# Reshaping a minibinder against pyrrolidone-carboxylate peptidase

The starting design is a 63-residue minibinder that lays two helices across strands and loops of pyrrolidone-carboxylate peptidase from Streptococcus pyogenes.

Target sequence: MKILVTGFDPFGGEAINPALEAIKKLPATIHGAEIKYIEVPTVFQKSADVLQQHIESFQPDAVLCIGQAGGRTGLTPERVAINQDDARIPDNEGNQPIDTPIRADGKAAYFSTLPIKAMVAAIHQAGLPASVSNTAGTFVCNHLMYQALYLVDKYCPNAKAGFMHIPFMMEQVVDKPNTAAMNLDDITRGIEAAIFAIVDFKDRSDLKRVGGATH

Starting design: QYTVEELEALLRDVEDEYSRIRSRISDYNSDDENYYYAAEDLRDLAILMRVIREMLREARRQQ

Predicted starting complex, target first:
Amino acid sequence: MKILVTGFDPFGGEAINPALEAIKKLPATIHGAEIKYIEVPTVFQKSADVLQQHIESFQPDAVLCIGQAGGRTGLTPERVAINQDDARIPDNEGNQPIDTPIRADGKAAYFSTLPIKAMVAAIHQAGLPASVSNTAGTFVCNHLMYQALYLVDKYCPNAKAGFMHIPFMMEQVVDKPNTAAMNLDDITRGIEAAIFAIVDFKDRSDLKRVGGATH
Amino acid sequence: QYTVEELEALLRDVEDEYSRIRSRISDYNSDDENYYYAAEDLRDLAILMRVIREMLREARRQQ
Repeated sequence: MKILVTGFDPFGGEAINPALEAIKKLPATIHGAEIKYIEVPTVFQKSADVLQQHIESFQPDAVLCIGQAGGRTGLTPERVAINQDDARIPDNEGNQPIDTPIRADGKAAYFSTLPIKAMVAAIHQAGLPASVSNTAGTFVCNHLMYQALYLVDKYCPNAKAGFMHIPFMMEQVVDKPNTAAMNLDDITRGIEAAIFAIVDFKDRSDLKRVGGATH
Repeated sequence: QYTVEELEALLRDVEDEYSRIRSRISDYNSDDENYYYAAEDLRDLAILMRVIREMLREARRQQ
């Protein structure tokens, strides 16, 4: 089984991106699956162009895109990506699309085909906080999730794809009061647990349990 | 791929989440980072509710 994992380059004046720092620490093999990680630019469309090149060359069985979101207290697999770019701030190349479809002829939304509830369960079993999110946003993270699902649907239809948001790492919030963060090693362990669930659920239907934050 | 029943259940979950965050946001000062994150979530959920309602209209037309 081959799994492609993505992390974004640093954004918003930050020197690091915890998604990229965490995936650099992943082992080459998890639960018998070959892991390849790539860096993608925090740039509308260009992130998807890089992803497409690696989908075509690597031919993954699963694609897990990872990005950082402020305000998250745990790891959050995203349920759905919508066909809309609506950026409140520019990306790393100054693009700021407003109320613009990602794919003009694409579906209104794609649901994750990853076992997101099993991923949350596996992260919990590792002793780490997680929940299913409905708030992937309308910035580069939602854009890449939508594009990943579009690309596998079109070019690699047996592959599964989705996105997981992670919190700030501790080093980013030392001087930011009341701001949630996780230790980078714990973020990495949570990503490994999520990938283990992706492998374990390769030929199984996802769990039928509450995956979202209700408590 | 998504049934009317699945979309209706998702819409209810998203509406409930919107209501919980809307209630919580009133407790933050406007200069709190948590106010900003809650405001973003409300905006995202509002957009998602609109998308799900459109998907429901299409799914019901095809029944």

The binder's second helix supplies most of the contact, running from the target's G70 and G71, past R88 and T135, to a strand surface around I82 and F111. The first helix lies alongside, meeting target R79, F111 and N134. All structures here are computed, and every effect on binding comes from a calculated interface score rather than a measurement.

## 1. What do L10V and E17L do to the first helix?

Binder L10 rests against target R79 and F111, while E17 hydrogen-bonds to target N134. Together, the substitutions are predicted to be harmful. V10 keeps the same partners, but L17 loses the bond and only grazes target A213 and T214. That missing bond may outweigh new contacts elsewhere, though the two effects cannot be separated.

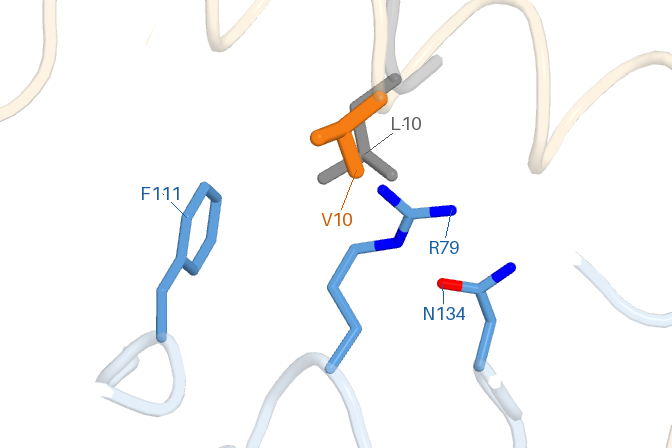
L10V beside target R79, F111 and N134, with the old side chain gray, the new one orange and target residues blue. These views use one predicted model apiece and draw its polar contacts as dashes; the text goes by what most predictions agree on, which may be fewer bonds.

## 2. How does the pair R20N and N34Q fare?

Binder R20, in the first helix, has no lasting partner, and N34, in the second, hydrogen-bonds to the backbone of target N178. Predicted affinity is about the same, so the starting design remains the running best. Neither new residue holds the target, suggesting that the N178 bond is dispensable here.

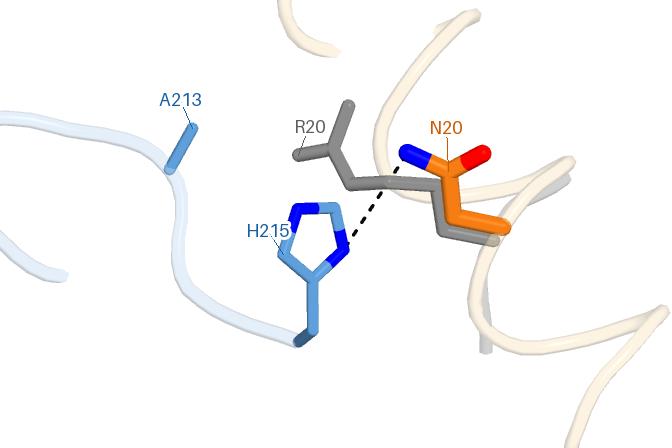
R20N with target A213 and H215.

## 3. What happens with M55R?

Late in the second helix, binder M55 lies against target A109 and F111. By the model, the arginine variant is less likely to bind. R55 only brushes those residues, and binder V51 trades target I82 and A108 for A109. A charged tip probably suits this nonpolar patch less well than methionine does.

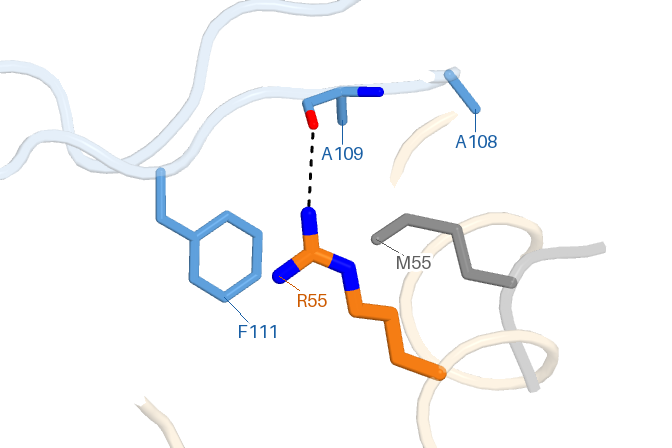
M55R with target A108, A109 and F111.

## 4. Does ring size matter in Y2W?

Binder Y2 sits in the opening loop, touching target F111. Tryptophan is predicted to be harmless, but brings no advantage and is not kept. W2 meets the same phenylalanine, so either aromatic side chain seems to serve.

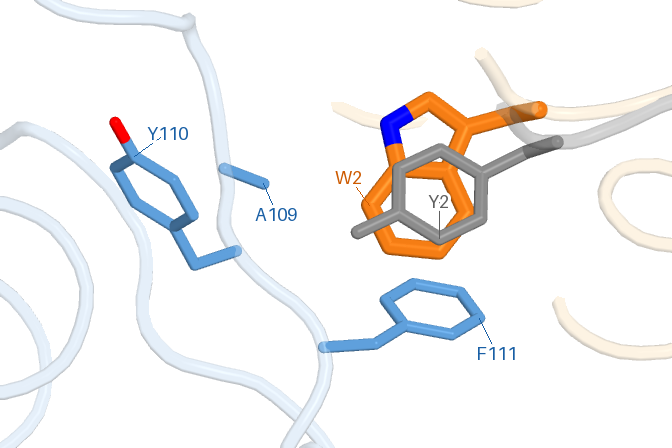
Y2W with target A109, Y110 and F111.

## 5. What does R43Y change?

From the second helix, binder R43 forms a salt bridge with target D86 and hydrogen-bonds to the D86 backbone and target T138. The variant is about level by the score, and the running best stands. Y43 hydrogen-bonds to D86, so a positive charge appears unnecessary here.

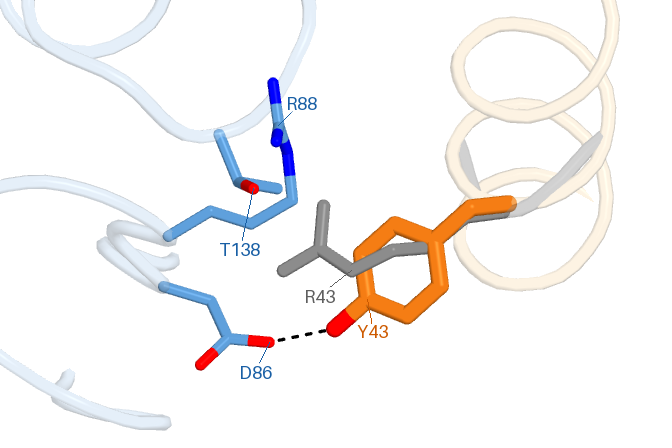
R43Y with target D86, R88 and T138.

## 6. How does the interface respond to M55E?

This substitution puts an acid where binder M55 meets target A109 and F111. The result is a predicted loss. E55 makes no lasting contact with the target. Since both charges fare worse than methionine, the patch likely prefers a nonpolar partner, which costs less to remove from water.

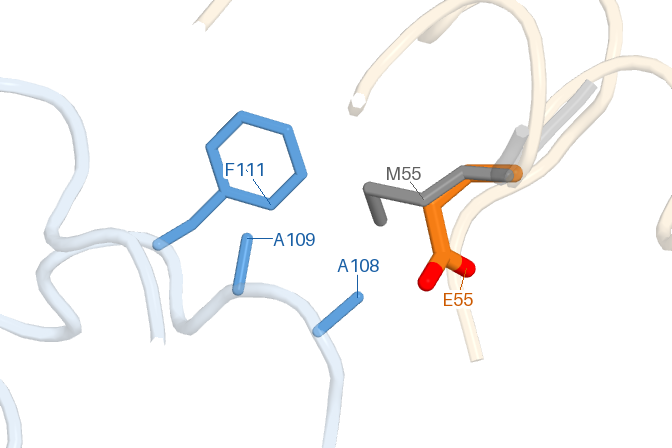
M55E with target A108, A109 and F111.

## 7. What follows from the charge reversal E17R?

Binder E17, the hydrogen-bond partner of target N134, now changes alone. Predicted affinity is lower. R17 finds no stable partner, and binder D41 and D44 lose touch with target T135, although D44 gains a hydrogen bond to target T138. Glutamate can accept a hydrogen bond from asparagine, a role that arginine's side chain presumably cannot fill.

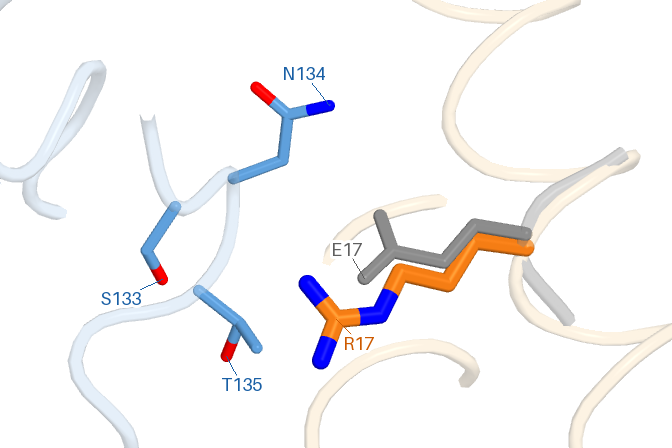
E17R with target S133, N134 and T135.

## 8. What is the effect of Y36E?

In the second helix, binder Y36 leans on target R88 and hydrogen-bonds to it. The substitution is predicted to be neutral and is not carried forward. E36 does not engage the target, which suggests that the tyrosine's contacts add little.

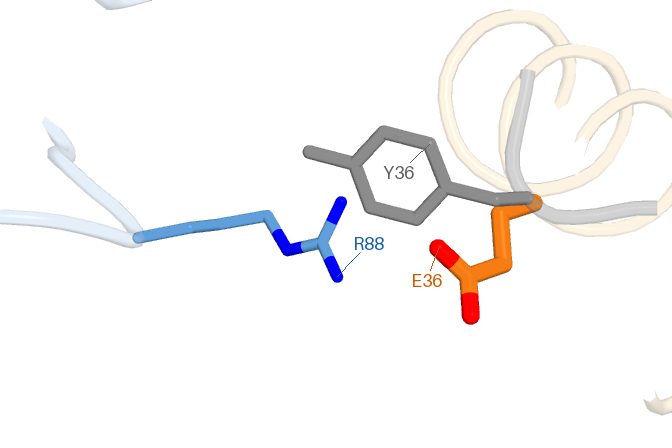
Y36E with target R88.

## 9. What comes of shortening a side chain with L48V?

Binder L48, midway along the second helix, sits against target V80 and N134. Valine brings a predicted gain, and this variant becomes the running best.

V48 only skims target V80, I82 and N134, but binder V14 and L45 now reach N134, and binder D13 forms a salt bridge with target R79. Binder Y36 and R43 give up some contact. The smaller side chain may let both helices settle more snugly around N134.

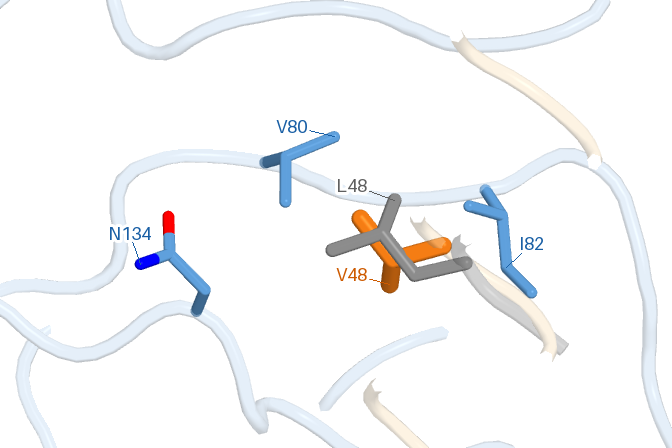
L48V with target V80, I82 and N134.

## 10. How do E17I and M55Y fare together?

In the running best, binder E17 hydrogen-bonds to both the side chain and backbone of target N134, while M55 contacts target A108 and A109. The variant is far less likely to bind, by the model. Its placement is too uncertain for contacts to be read. Isoleucine cannot make glutamate's bonds, and tyrosine may fit poorly, but neither can be singled out.

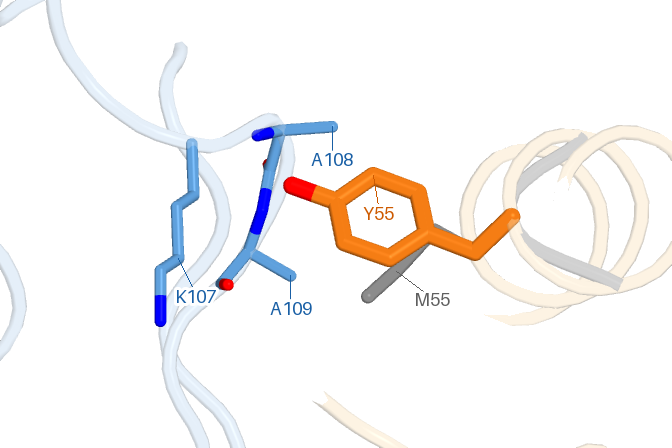
M55Y, with the variant laid onto the earlier design's pose, beside target K107, A108 and A109.

## 11. What do R43E and L45F do to the second helix?

Binder R43 now sits near the like charge of target R88, and L45 covers target N134 and T135. The pair produces a large predicted loss. Yet E43 forms a salt bridge with R88, and F45 keeps leucine's partners. Although binder D41 slips off T135, the contacts do not explain so large a drop. An added salt bridge is no guarantee of a better design.

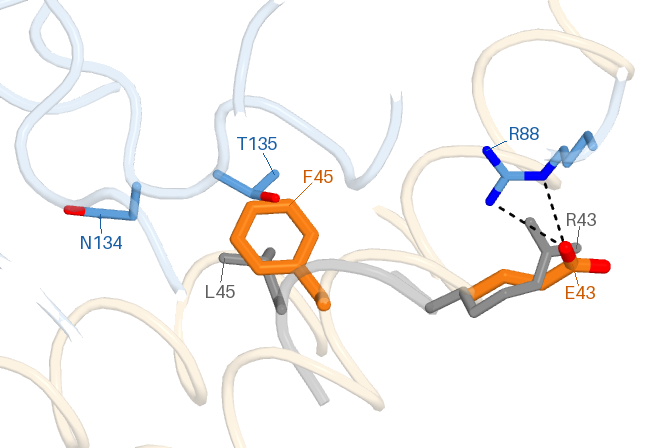
L45F and R43E with target R88, N134 and T135.

## 12. What happens when E17L is combined with V48L?

Binder E17 bonds to target N134, and V48 lightly touches target V80, I82 and N134. Predicted affinity is much lower. L17 has no lasting partner, and while L48 regains its original contacts, binder D13 loses target R79 and binder L45 loses N134. Undoing trial 9 probably explains part of the drop, with the missing glutamate bonds adding to it.

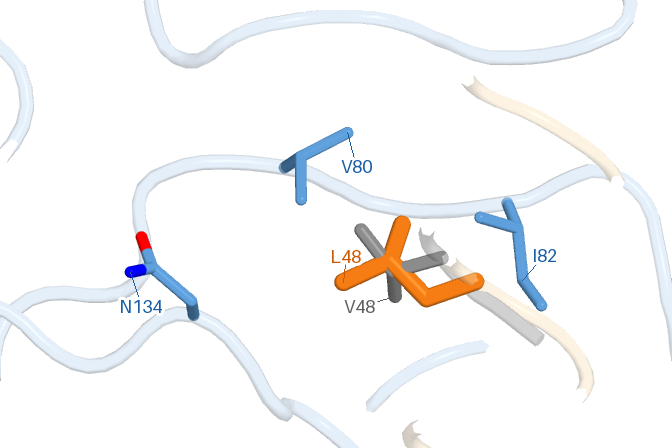
V48L with target V80, I82 and N134.

## 13. What does Y37E do beside a glycine loop?

Binder Y37, in the second helix, lies over target G70 and G71. This single substitution is predicted to be very harmful. E37 hardly reaches the glycines, binder N34 loses its bond to target N178, and binder D41 leaves target T135. Glycines leave their backbone exposed, and a flat ring likely covers it much better than a carboxylate can.

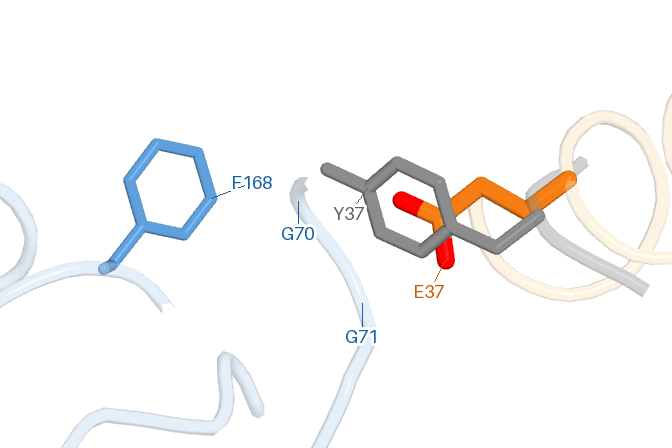
Y37E with target G70, G71 and F168.

## 14. What is the effect of replacing two acids with D13A and D41T?

Binder D13, in the first helix, forms a salt bridge with target R79, and D41, in the second, rests on target T135. The variant is superior by the score and becomes the running best. A13 has only glancing contact with target R79 and N134, as does T41 with T135, so contacts do not account for the gain. Having less charge to bury might help, but neither substitution can be credited alone.

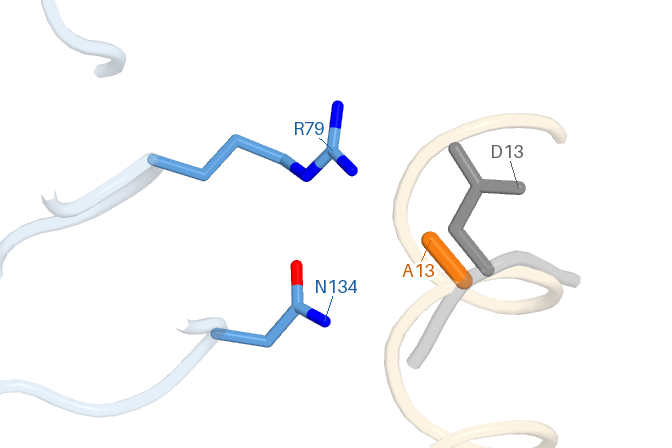
D13A with target R79 and N134.

## 15. How do the neighbors D44H and L45T fare?

Binder D44 pairs with the charge of target R88 and lies against target T135 and G137, while L45 touches target N134 and T135. The variant is inferior by the score. H44 adds a hydrogen bond to target T138 but loses the salt bridge, T45 merely brushes T135, and binder E17 loses its bond to the N134 backbone. Either the lost charge pair or the thinner packing could be responsible.

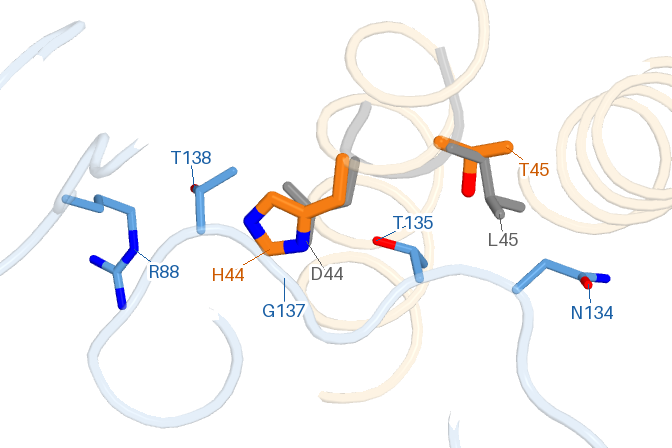
D44H and L45T with target R88, N134, T135, G137 and T138.

## What this target wants from a binder

The best design overall carries D13A, D41T and L48V. Its interface is modelled with confidence, and its predicted affinity is far higher than the starting design's.

Final design: QYTVEELEALLRAVEDEYSRIRSRISDYNSDDENYYYAAETLRDLAIVMRVIREMLREARRQQ

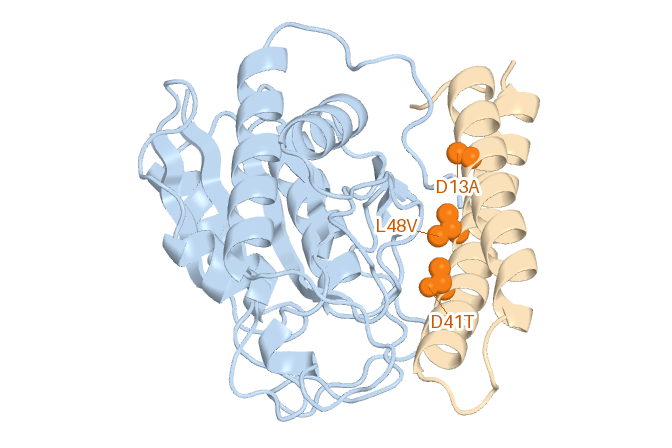
The whole final complex, with the target pale blue, the binder pale orange and side chains that differ from the start as orange spheres.

The predictions favor three binder anchors, each supported by single substitutions: an aromatic ring at 37 over target G70 and G71, a hydrogen-bonding glutamate at 17 facing target N134, and a flexible nonpolar methionine at 55 beside target A108 and A109. At binder position 48, they prefer compact valine to leucine.

Paired substitutions give less certain support for small, uncharged residues at binder positions 13 and 41, and for keeping D44 and L45 near target R88 and T135. Binder positions 2, 20, 34 and 36 tolerate the changes tried in the starting design, as 43 tolerates tyrosine.

The predictions argue against a charge at binder position 55, an acid at 37, an arginine or, less certainly, a nonpolar residue at 17, and the combination of R43E with L45F.